Side-chain replacements in a minibinder against an actinomycete sigma factor

The surface covered by the binder was formed by several helices and a loop of an RNA polymerase sigma factor from Actinomycetes. The binder was a 70-residue design with two helices. All structures and binding effects described here were calculated, and none was measured.

Target sequence: MIASSDDEAVTDLALAAARGSKRALEAFIKATQQDVWRFVAYLSDVGNADDLTQETFLRAIGAIERFSGHSSGRTWLLAIARRVVADHIRRAQTRPRTTSDAYPERMLNADRHARGFEDLVEVKTMIANLAAEQREALLLTQLLGLPYADAAAVCGCPVGTIRSRVARARDALLADTEHDHLTG

Starting binder: DFEEIWKKLQKIAEEMKEKFEKKYEEFKKDPDNSDQSEEEFKEEKIRMIFELADLFEEFDRYFEKYEKSQ

The starting design could not be placed on the target with confidence. In each round, replacements were made in the running best and the variant was compared with it.

In round 1, the Gln10Tyr variant was predicted to engage the target about as strongly as the running best did. Neither the amide nor the aromatic ring at this helix 1 position gave a reliable pose, and Gln10 stayed.

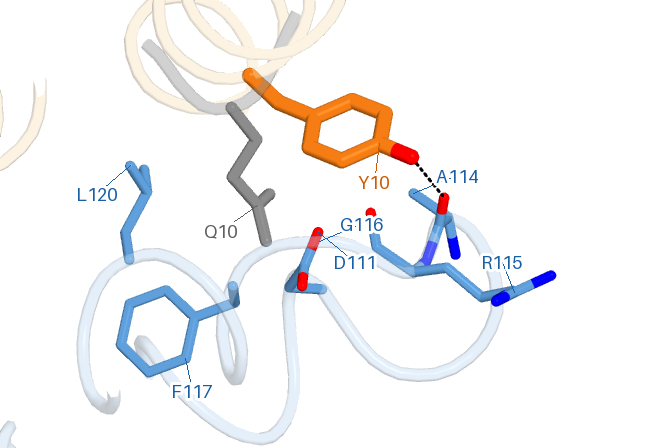
Gln10Tyr near target Asp111, Arg115, Phe117 and Leu120, with the old side chain gray, the new one orange and target residues blue. In every panel, a dashed line is a polar contact in that particular model; the text follows the consensus of the predictions, so the two can differ.

In round 2, the variant with Glu39Arg and Phe63Ser showed reduced predicted binding. One replacement reversed a charge in helix 2 and the other removed a ring, but with no dependable pose the cause remained unclear.

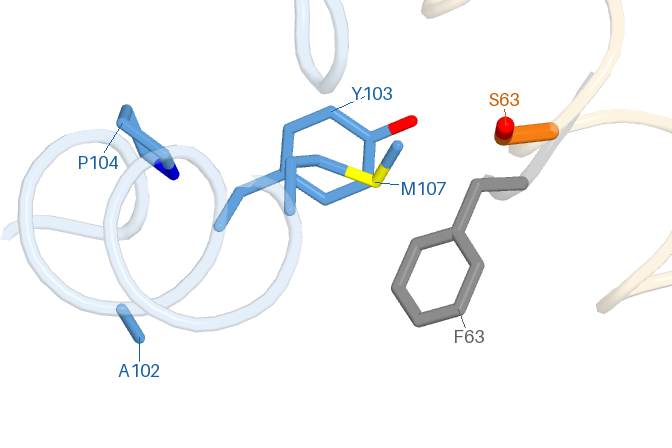
Phe63Ser with target Ala102, Tyr103, Pro104 and Met107.

In round 3, with the binder carrying Trp6Tyr, its expected affinity held roughly steady. Helix 1 kept an aromatic side chain, the placement remained uncertain, and the replacement was not adopted.

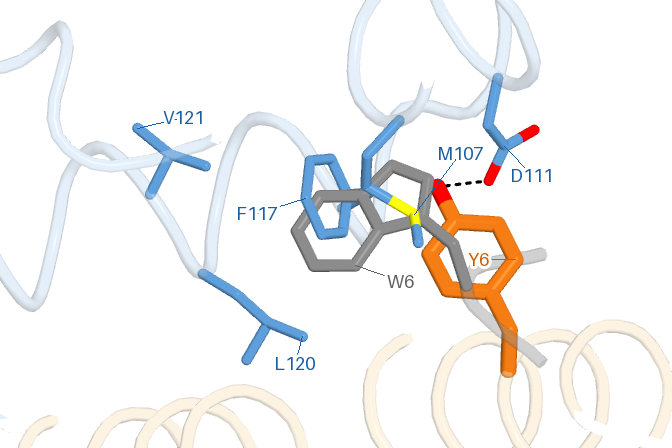
Trp6Tyr with target Met107, Phe117, Leu120 and Val121.

When Phe50Tyr was introduced in round 4, computed affinity fell. The added hydroxyl may have been unwelcome at this helix 2 position, although there were no trustworthy contacts to confirm this.

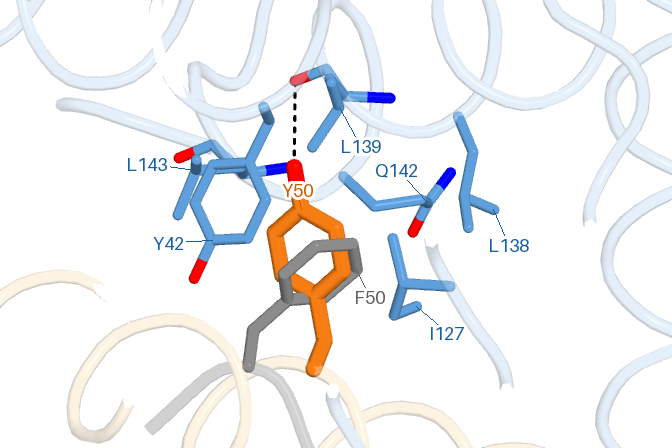
Phe50Tyr with target Ile127, Leu138, Gln142 and Leu143.

In round 5, Leu9Ile, Lys42Gln and Glu67Asp together seemed to hurt modelled binding. They altered branching in helix 1, and removed a charge and shortened an acid in helix 2. The pose was still unresolved, and the starting design remained the running best.

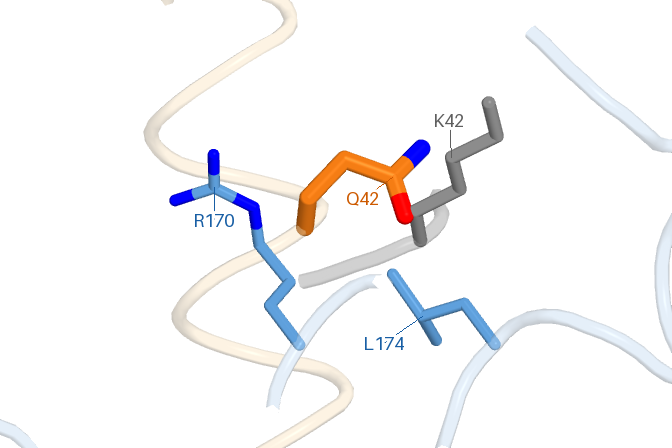
Lys42Gln with target Arg170 and Leu174.

In round 6, the variant with Phe56Glu and Glu64Tyr was predicted to engage the target more strongly than the running best did. A well-defined pose emerged, with both helix 2 residues at the interface. Glu56 formed a salt bridge with target Arg112, hydrogen-bonded to the backbone of Leu120 and packed against Asp119, Leu120 and Lys124, despite sharing the charge of Asp119. Tyr64 lay against target Gly47 and Leu108. An acid beside basic residues and a ring on a nonpolar patch were both plausible gains, though neither was tested alone. Both were carried forward.

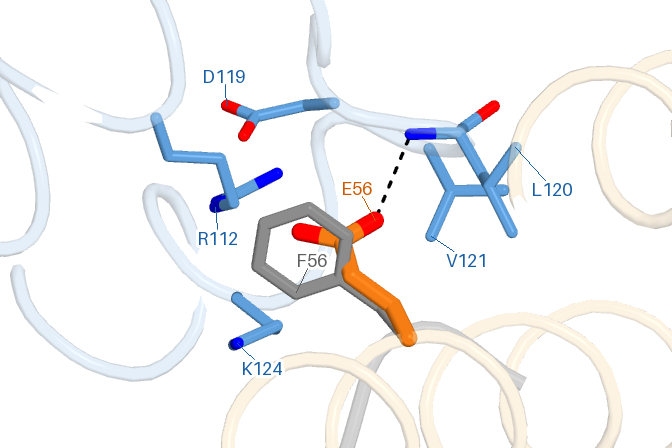
Phe56Glu with target Arg112, Asp119, Leu120 and Lys124, the old binder laid onto the new pose.

In round 7, the variant with Ile46Arg, Ala53Ile and Phe63Lys showed greatly reduced predicted binding, and its placement became unreliable. In helix 2, Ile46 had touched target Leu174, Ala53 had sat against target Tyr42 with a backbone hydrogen bond, and Phe63 had rested among target Leu108, Asp111, Arg112, Arg115 and Phe117. Charges at the nonpolar contacts, or crowding at position 53, could each have been responsible.

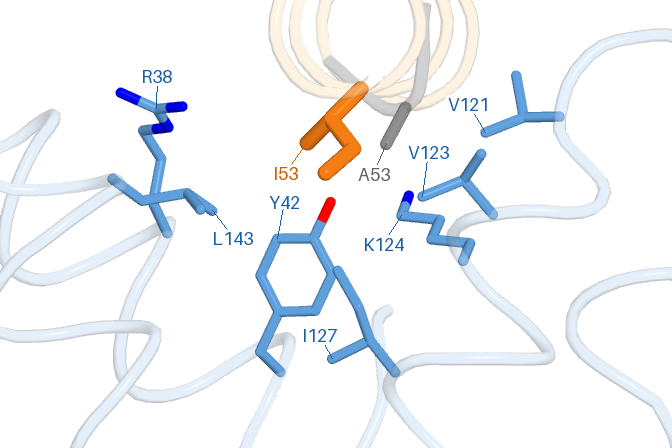
Ala53Ile with target Tyr42, Val123, Lys124 and Ile127.

In round 8, with the binder carrying Phe59Tyr and Asp60Ala in helix 2, expected affinity fell. Phe59 had packed against target Arg112 and Phe117, whereas the tyrosine only grazed His113. Alanine kept the contact with target Val46 but could not reproduce the salt bridges from Asp60 to Arg112 and Lys124. The pose shifted, and a new bridge from binder Lys17 to target Asp119 apparently did not compensate.

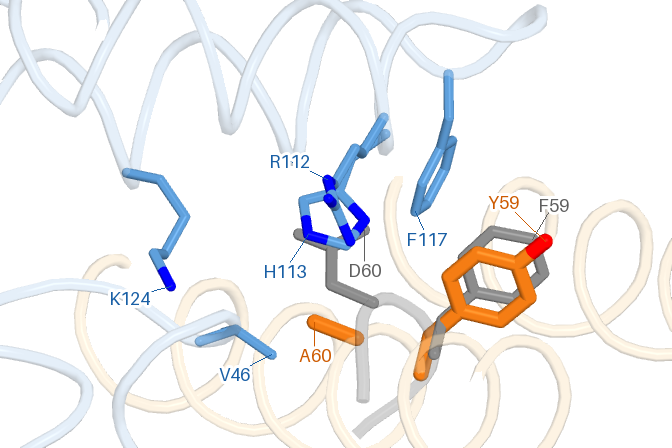
Asp60Ala and Phe59Tyr with target Val46, Arg112, His113, Phe117 and Lys124.

When Trp6Ile was introduced in round 9, computed affinity fell. The tryptophan had spanned Phe117, Glu118 and Leu120 in the target loop, while isoleucine reached only Phe117. Binder Phe2 and Glu3 also lost their hold on Phe117, though other contacts formed. A broad ring probably covered this loop better, consistent with the earlier tolerance of tyrosine in a design with no settled pose.

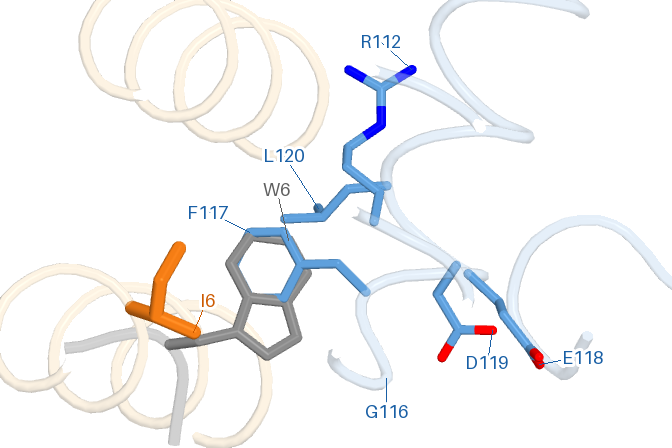
Trp6Ile with target Phe117, Glu118 and Leu120.

In round 10, Ile46Leu and Asp60Glu together seemed to hurt modelled binding. The leucine met target Arg170 and Leu173 in place of Leu174. The longer acid kept the bridge to target Lys124 but lost Arg112, suggesting that side-chain length mattered as well as charge. Its effect could not be separated from that of the leucine.

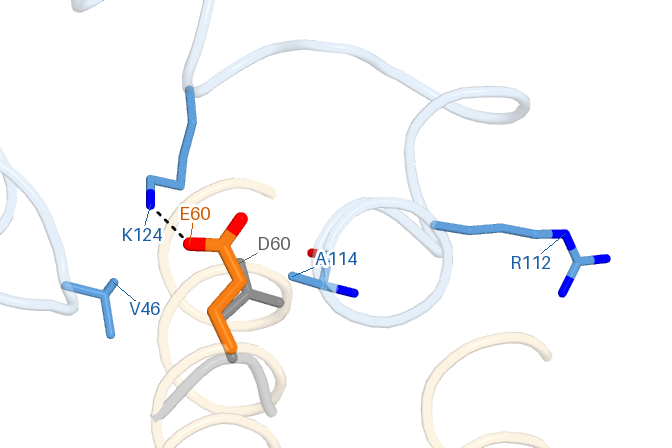
Asp60Glu with target Val46, Arg112 and Lys124.

In round 11, the variant with Glu39Met, Glu56Arg and Arg61Lys, all in helix 2, was predicted to engage the target less strongly than the running best did. Position 39 gave up only a glancing contact with target Arg170. Arg56 paired with target Asp111 instead of Arg112, and Lys61 stayed on target Trp37 but lost the arginine's bridge to Asp50. The pose shifted, perhaps because a positive charge at position 56 suited target Arg112 and Lys124 poorly.

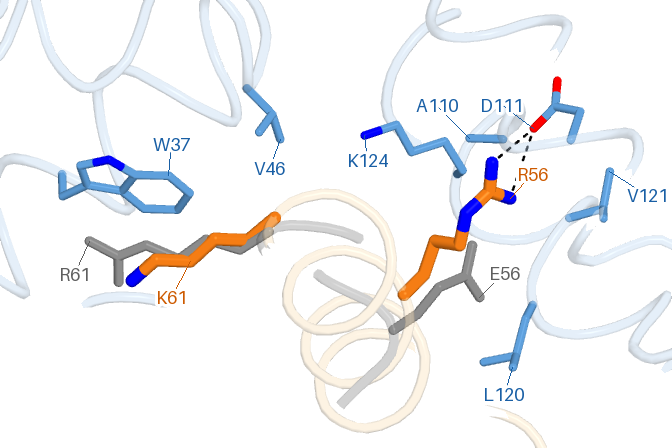
Glu56Arg and Arg61Lys with target Trp37, Asp111, Leu120 and Lys124.

In round 12, the variant with Glu25Gln, Leu52Asn and Glu56Asn showed greatly reduced predicted binding and could no longer be placed reliably. Glu25, in helix 1, had made no lasting target contact. The likelier causes lay in helix 2, where neutral amides replaced both the leucine resting on target Val121 and the acid paired with target Arg112.

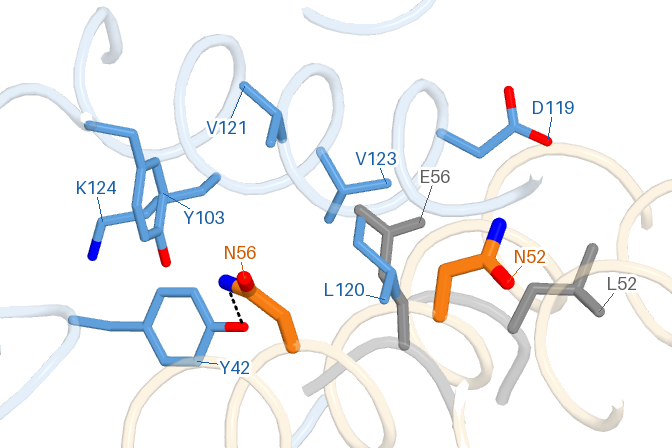
Glu56Asn and Leu52Asn with target Asp119, Leu120, Val121 and Lys124.

In round 13, with the binder carrying Lys42Arg, Asp54Asn and Leu55Phe in helix 2, expected affinity fell. Arg42 kept the contact with target Leu174 and added a bridge to Asp171, while position 55 still only brushed target Leu120. Asn54 made a hydrogen bond to target Arg38 in place of a salt bridge and lost the bonds to target Tyr42. These losses, and that of the bridge from binder Glu56 to target Arg112, may have outweighed the gain.

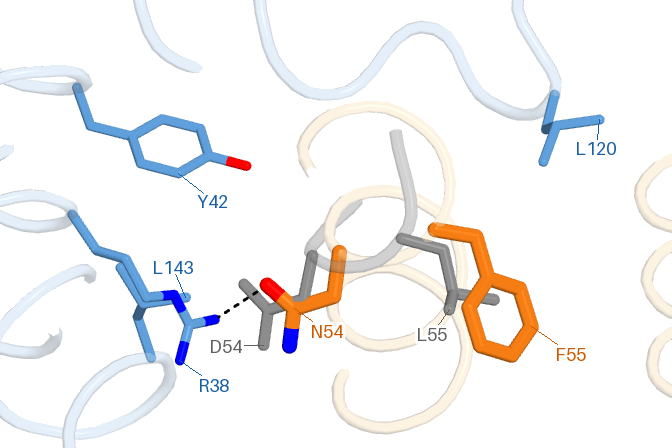
Asp54Asn and Leu55Phe with target Arg38, Tyr42, Leu120 and Leu143.

When Glu43Asp, Phe50Met and Glu57Ile were introduced into helix 2 in round 14, computed affinity rose. Asp43 formed a salt bridge with target Arg170, which the glutamate had scarcely reached. The flexible methionine kept the phenylalanine's contacts with target Ile127, Leu138 and Leu143 and added Gln142. Ile57 gave up a bridge to target Lys124 but added Ala41 and Val46 to the existing contacts with Trp37 and Tyr42, a patch that seemed suited to a hydrophobic residue. The individual contributions were unknown, and all three were carried forward.

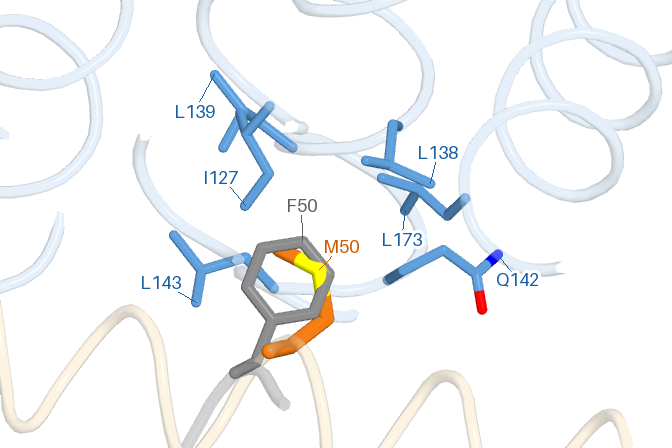
Phe50Met with target Ile127, Leu138, Gln142 and Leu143.

In round 15, Asp54Ile seemed to help modelled binding. The aspartate's salt bridge to target Arg38 and hydrogen bonds to target Tyr42 gave way to packing against Leu143, and binder Glu58 took over the pairing with Arg38. Although binder Met50 lost touch with target Ile127, the exchange probably added nonpolar contact while leaving the arginine with a partner. Asparagine had achieved neither at this position. Ile54 joined the running best.

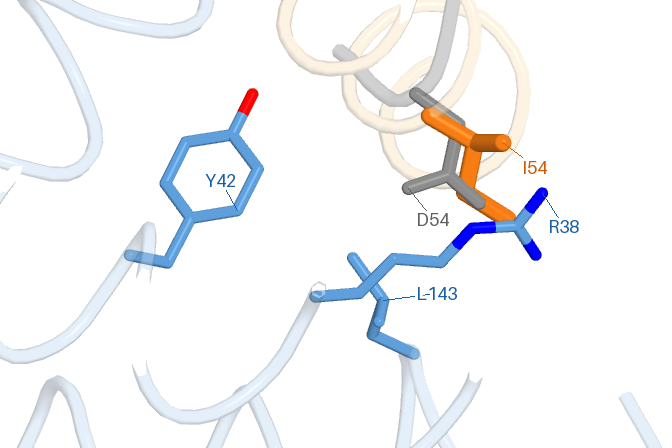
Asp54Ile with target Arg38, Tyr42 and Leu143.

In round 16, the variant with Lys17Met, Glu21Lys and Gln36Leu was predicted to engage the target about as strongly as the running best did. In helix 1, Met17 traded faint contacts for packing against target Asp119, and Lys21 lost the glutamate's marginal contacts with target His181 and Leu182. Position 36, in the binder's loop, had no steady target contact before or after. These positions appeared peripheral, and the replacements were not kept.

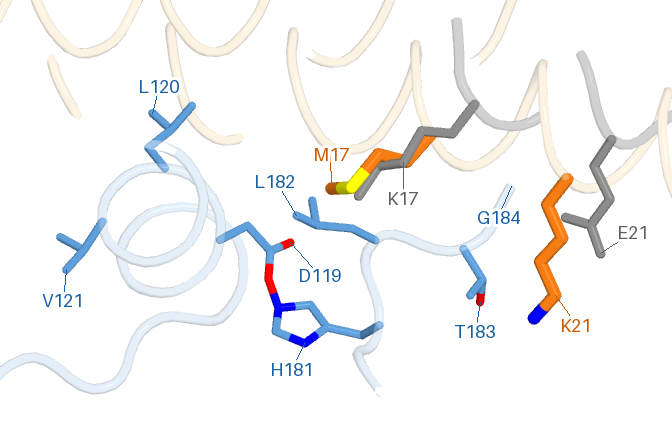
Lys17Met and Glu21Lys with target Asp119, Leu120, His181 and Leu182.

The best design overall was that of round 15, carrying Glu43Asp, Phe50Met, Asp54Ile, Phe56Glu, Glu57Ile and Glu64Tyr. It was predicted to bind far better than the starting design, and its interface was modelled with confidence.

Final binder: DFEEIWKKLQKIAEEMKEKFEKKYEEFKKDPDNSDQSEEEFKDEKIRMIMELAILEIEFDRYFYKYEKSQ

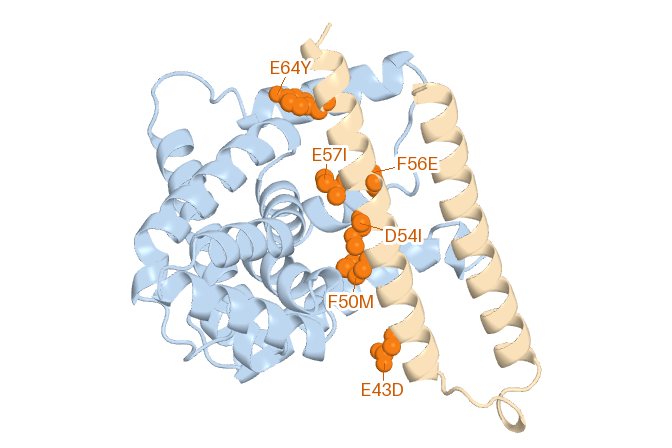
The whole final complex, with the target pale blue, the binder pale orange and side chains that differ from the start as orange spheres.

Taken together, the predictions favored an interface carried mainly by nonpolar residues on helix 2. Binder Ile46, Met50 and Ile54 covered the target from Leu173 and Leu174 to Leu138 and Leu143, Leu52 met Val121, and a small Ala53 and a hydrophobic Ile57 lay against target Tyr42. Aromatic rings were favored at binder positions 6, 59 and 63, around target Phe117, and at 64, against Leu108. Acids were favored opposite basic target residues, with Asp43 at Arg170, Glu58 at Arg38, Glu56 at Arg112, and Asp60 at both Arg112 and Lys124.

The predictions disfavored isoleucine at binder position 6 and tyrosine at 50, each tested alone. On the weaker evidence of combined replacements, they also argued against removing the negative charge at 56 or 60, lengthening Asp60, enlarging Ala53, and placing polar or charged residues at 46, 52 or 63.